Interviewer: Which surface of the target does the binder cover?

Designer: The target is a bacterial acylphosphatase. The antibody Fv lies across several strands, neighbouring loops, part of a helix and the C-terminal end. The structures and binding effects, however plausible, are computed rather than measured.

Interviewer: The target sequence is MHHLHLVVGGRVQGVGFRVFTRQRARELGVLGTVRNLPNGTVEVRAEGAREALEQFRARVLAGPTYARVDLVEEYWDEGGSRHTDFRILA

The starting design is VH: EVQLVQSGAEVKKPGASVKVSCKASGYTSTINFDHWVRQAPGQGLEWIGYISALSGRTTYARKFQGRVTMTADTSTSTVYMELSSLRSEDTAVYYCARIVLPPFDEVLYWGQGTLVTVSS VL: DVQVTQSPSSLSASVGDRVTITCRSSQSLLDEDADDDVSWYLHKPGKAPQLLIYEVSIRASGVPDRFSGSGSGTDFTLTISSLQPEDFATYYCQQDDDWIWTFGQGTKVEIK

How are residues named?

Designer: H: and L: mark the binder's heavy and light chains, and target residues have no prefix. Numbering is sequential along each chain.

Interviewer: The first trial has S to G at position H:52 and D to W at L:37. Would you expect that to destabilise the complex?

Designer: Yes, likely severely. In CDR-L1, tryptophan cannot keep aspartate's salt bridge to R35, while the CDR-H2 serine only grazes the target beforehand. No reliable binding arrangement emerges, so the cause is uncertain.

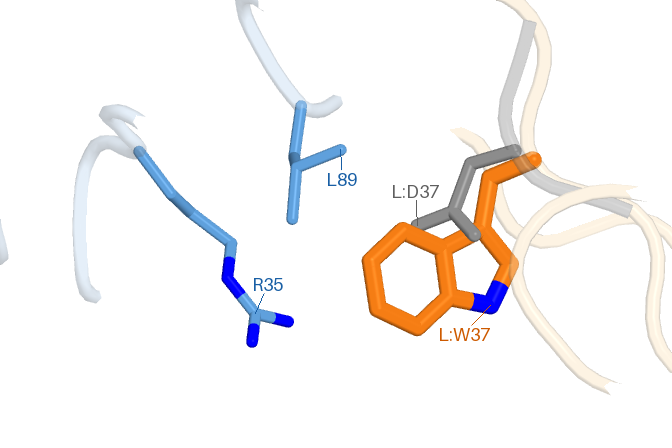
D to W at L:37 beside R35 and L89, with the old side chain gray, the new orange and target residues blue. Only one of the repeated predictions is pictured each time, with dashes for its possible hydrogen bonds; the text counts only contacts that most of the models share.

Interviewer: Is F to I at H:33, with R to K at H:57, an upgrade or a downgrade?

Designer: A predicted upgrade, and it becomes the working design. In CDR-H1, isoleucine keeps P38 but gives up L37. In CDR-H2, the lysine and H:S52 settle against P38. A closer fit around that proline may outweigh H:F104 leaving H3 and H5, though neither mutation is isolated.

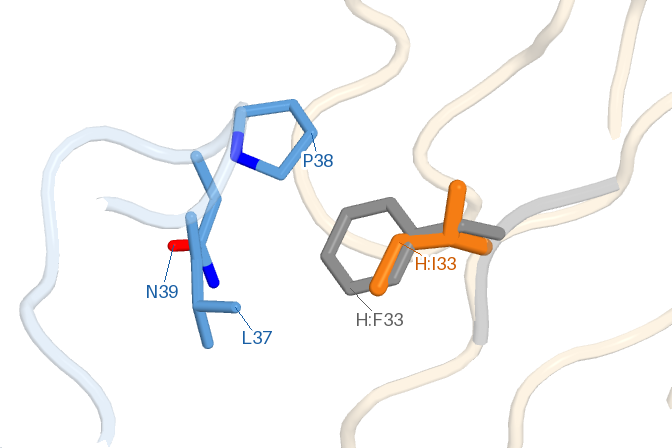
F to I at H:33 near L37, P38 and N39.

Interviewer: Against the working design, does I to L at L:58 bind tighter or looser?

Designer: Neither; predicted affinity is about the same, so isoleucine stays. Both isomers rest against H83 from CDR-L2.

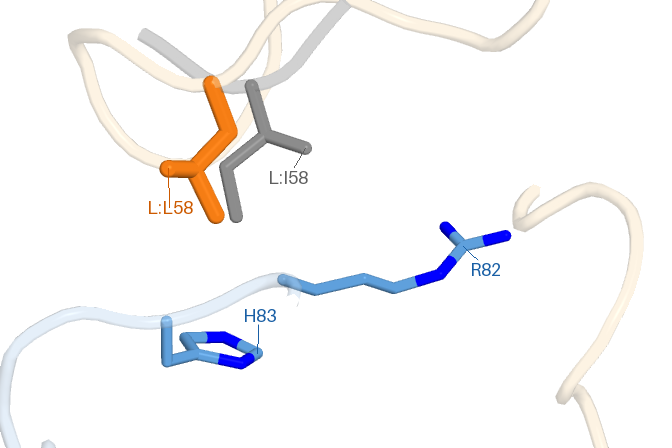
I to L at L:58 beside R82 and H83.

Interviewer: Would S to D at L:57 destabilise the complex?

Designer: No, the complex is likely stabilised, and the mutation is kept. This CDR-L2 serine has no steady partner, whereas aspartate forms a salt bridge with R87, which plausibly explains the gain. A backbone hydrogen bond with R87 also passes from L:D36 to L:E55.

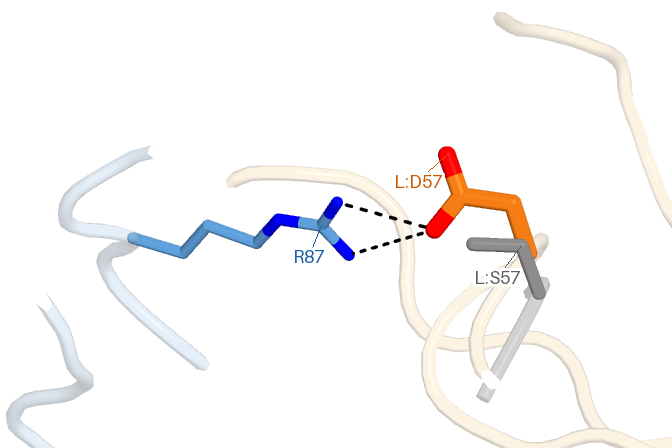
S to D at L:57 beside R87.

Interviewer: Upgrade or downgrade for D to F at L:37 with E to W at L:55?

Designer: A large predicted downgrade. The rings lie against the target, but the salt bridges to R35 and R45 vanish, along with a hydrogen bond to H83. Aromatic bulk seems a poor substitute for charge pairing, although each mutation's share is unknown.

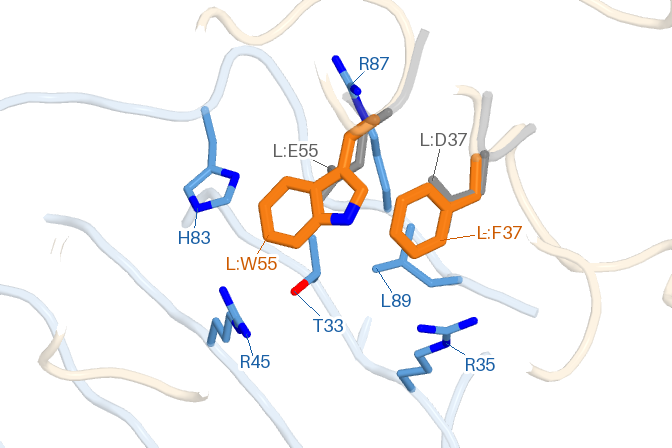
D to F at L:37 and E to W at L:55 among R35, R45, H83 and L89.

Interviewer: Does V to F at H:107, with I to Q at L:58, tighten or loosen binding?

Designer: It is predicted to loosen it. The CDR-H3 valine brushes R45, while phenylalanine finds no lasting contact. Glutamine trades contact with H83 for a hydrogen bond to T84, and L:E55 loses its hydrogen bond to H83. A weaker hold on that histidine may be the cost.

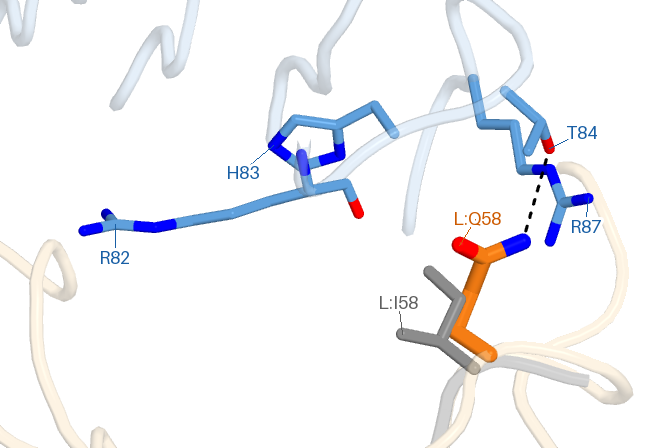
I to Q at L:58 near H83, T84 and R87.

Interviewer: Would you expect S to N at H:55, with I to L at L:58, to be destabilising?

Designer: No, likely stabilising, and both are carried forward. The CDR-H2 asparagine touches N39 as serine does, and leucine now reaches R87 as well as H83, though L:D37 loses its bridge to R35. Leucine alone is neutral in the earlier background, so the gain could come from asparagine, from leucine now neighbouring L:D57, or from both.

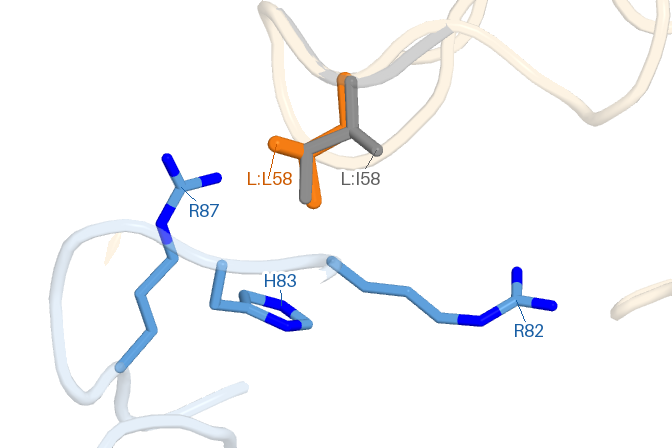
I to L at L:58 with R82, H83 and R87.

Interviewer: Is S to D at H:52, with D to E at H:105, an upgrade or a downgrade?

Designer: A steep computed downgrade. Serine sits against P38, but aspartate only skims that loop, which has no positive side chain at P38 or N39 to reward it. In CDR-H3, glutamate loses the backbone hydrogen bond with R82. Either loss could matter.

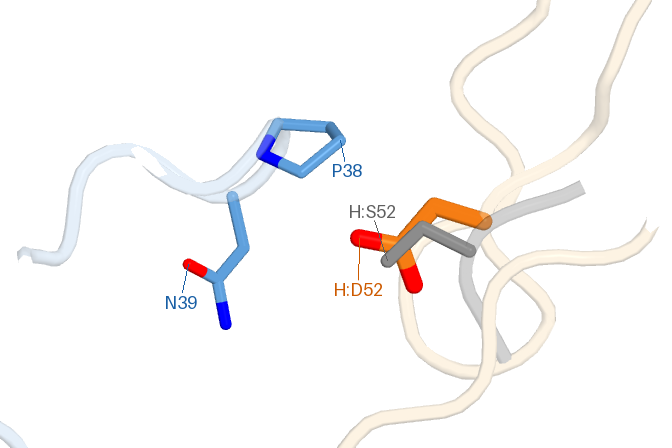
S to D at H:52 beside P38 and N39.

Interviewer: Tighter or looser with A to V at L:34 and D to E at L:35?

Designer: Much looser, as modelled. Valine keeps A90 but loses I88. Glutamate loses the R22 salt bridge and one hydrogen bond to I88, and approaches the negative D85. L:D33 picks up R22, but L:D31 loses R18. This stretch of CDR-L1 seems to fit larger residues poorly.

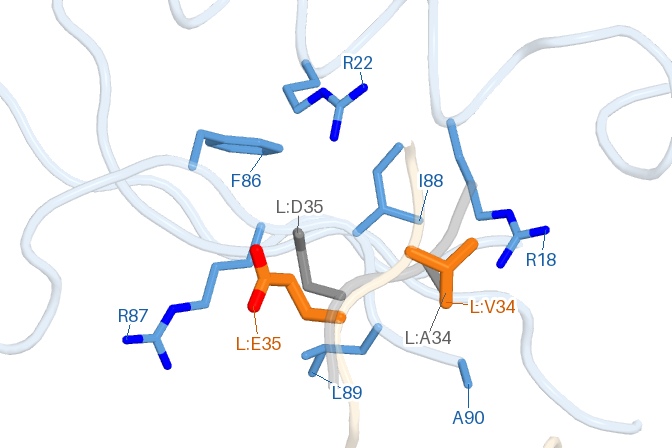
A to V at L:34 and D to E at L:35 near R18, R22, I88 and A90.

Interviewer: Would I to R at H:31, with A to V at L:34, destabilise the complex?

Designer: Yes, it likely would. In CDR-H1, arginine turns a glancing contact with E73 into a salt bridge. However, valine again loses I88, and the bridges from L:D31 to R18 and L:D96 to R35 disappear, apparently outweighing the new pairing.

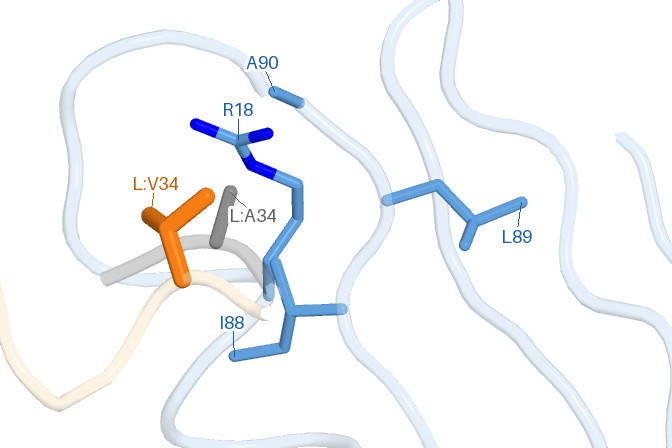
A to V at L:34 near R18, I88 and A90.

Interviewer: Is P to E at H:102 an upgrade or a downgrade?

Designer: A major predicted downgrade. Proline rests on H5, while glutamate makes a backbone hydrogen bond with R45 instead. H:L101 leaves E43, and L:L58 leaves H83 and R87. Proline restricts the backbone, so it may hold CDR-H3 in a shape that supports the wider interface.

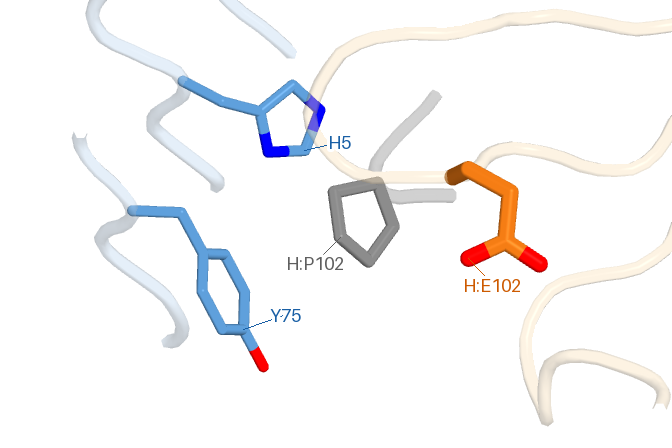
P to E at H:102 near H5 and Y75.

Interviewer: Does D to E at H:105, with D to N at L:96, bind tighter or looser?

Designer: Far looser, by prediction. Glutamate swaps the backbone hydrogen bond with R82 for a salt bridge, while H:L101 and H:P102 lose E43 and H5. In CDR-L3, neutral asparagine gives up the R35 salt bridge and bonds to A90's backbone. The lost charge and the disturbed CDR-H3 are both plausible causes.

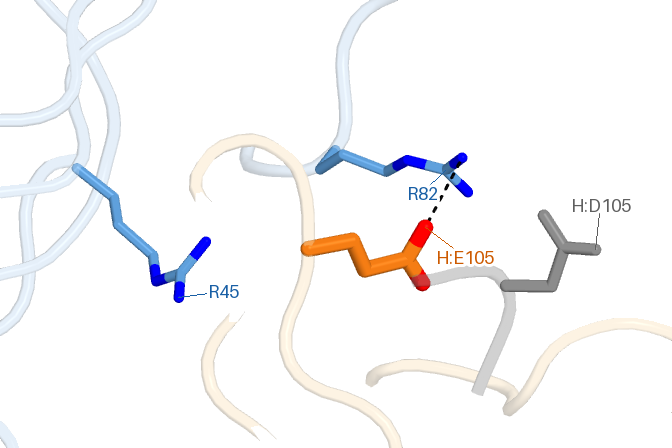
D to E at H:105 near R45 and R82, with the old binder laid onto the new pose.

Interviewer: Would D to E at L:35 alone be destabilising?

Designer: Yes, the complex is likely destabilised. Backbone pairing with I88 survives, but the other hydrogen bond to I88 and the R22 salt bridge go. The charge is unchanged, so the extra methylene probably misplaces it, towards D85.

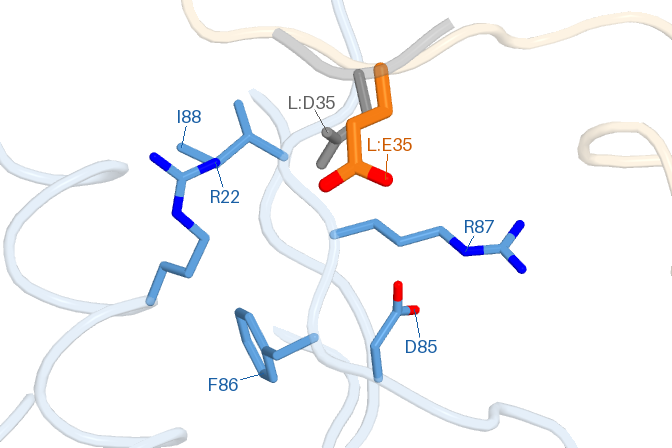
D to E at L:35 among R22, D85, R87 and I88.

Interviewer: And A to V at L:34 alone: upgrade or downgrade?

Designer: A large predicted downgrade. As in both paired trials, contact with I88 goes and L:D31 loses R18. The branched side chain probably displaces the loop. The milder loss alongside H:R31 suggests that arginine partly compensates.

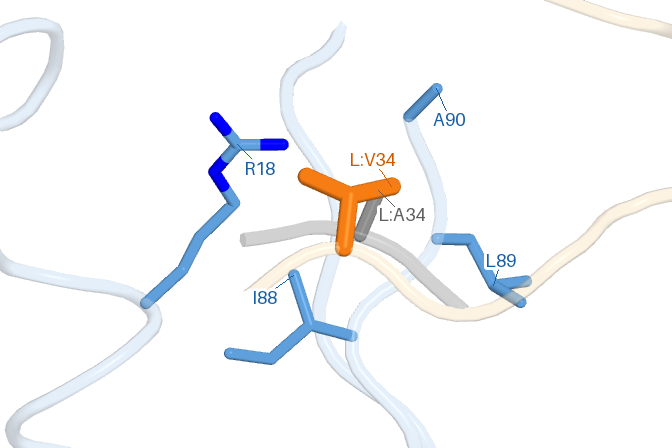
A to V at L:34 with R18, I88, L89 and A90.

Interviewer: Is the variant with D to W at L:57 a tighter or a looser binder?

Designer: Much looser, in the prediction. Tryptophan lies against R87 but cannot replace the salt bridge, and L:L58 loses R87. Aspartate beats both serine and tryptophan here, which points to charge as the useful feature.

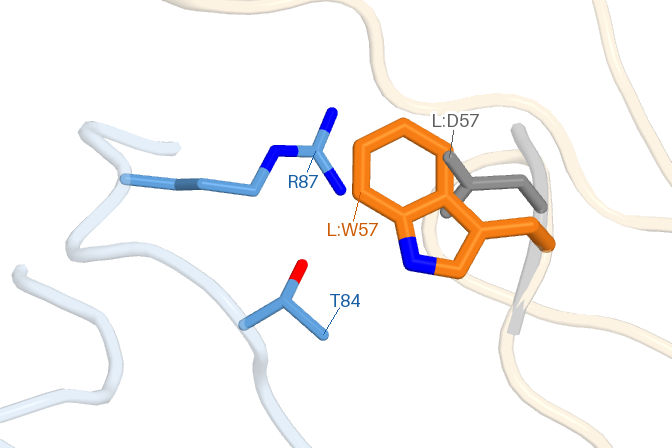
D to W at L:57 beside T84 and R87.

Interviewer: Which design is best overall?

Designer: The one carrying F to I at H:33, S to N at H:55, R to K at H:57, S to D at L:57 and I to L at L:58. It is predicted to be far better than the start, with a confidently modelled interface.

Its sequence is VH: EVQLVQSGAEVKKPGASVKVSCKASGYTSTINIDHWVRQAPGQGLEWIGYISALNGKTTYARKFQGRVTMTADTSTSTVYMELSSLRSEDTAVYYCARIVLPPFDEVLYWGQGTLVTVSS VL: DVQVTQSPSSLSASVGDRVTITCRSSQSLLDEDADDDVSWYLHKPGKAPQLLIYEVDLRASGVPDRFSGSGSGTDFTLTISSLQPEDFATYYCQQDDDWIWTFGQGTKVEIK

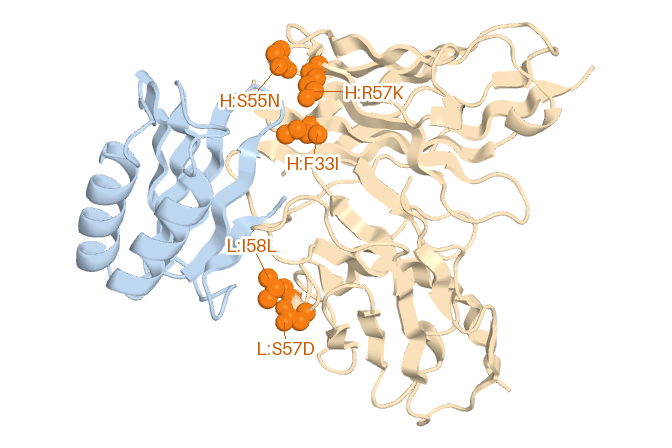
The whole final complex, with the target pale blue, the binder pale orange and side chains that differ from the start as orange spheres.

Interviewer: What does this target want from a binder?

Designer: The predictions favor light-chain acids facing its arginines: L:D31 at R18, L:D35 at R22, L:D96 at R35, and L:E55 and L:D57 at R87. Single mutations make the clearest case for aspartate at L:35 and L:57, a small alanine at L:34 and proline at H:102.

The favored design also surrounds P38 with H:I33, H:Y50, H:S52, H:K57 and L:W99, and keeps an aliphatic side chain at L:58 against H83. The predictions discourage replacing interface acids with aromatics, enlarging L:34 or L:35, and adding charge at the expense of loop fit.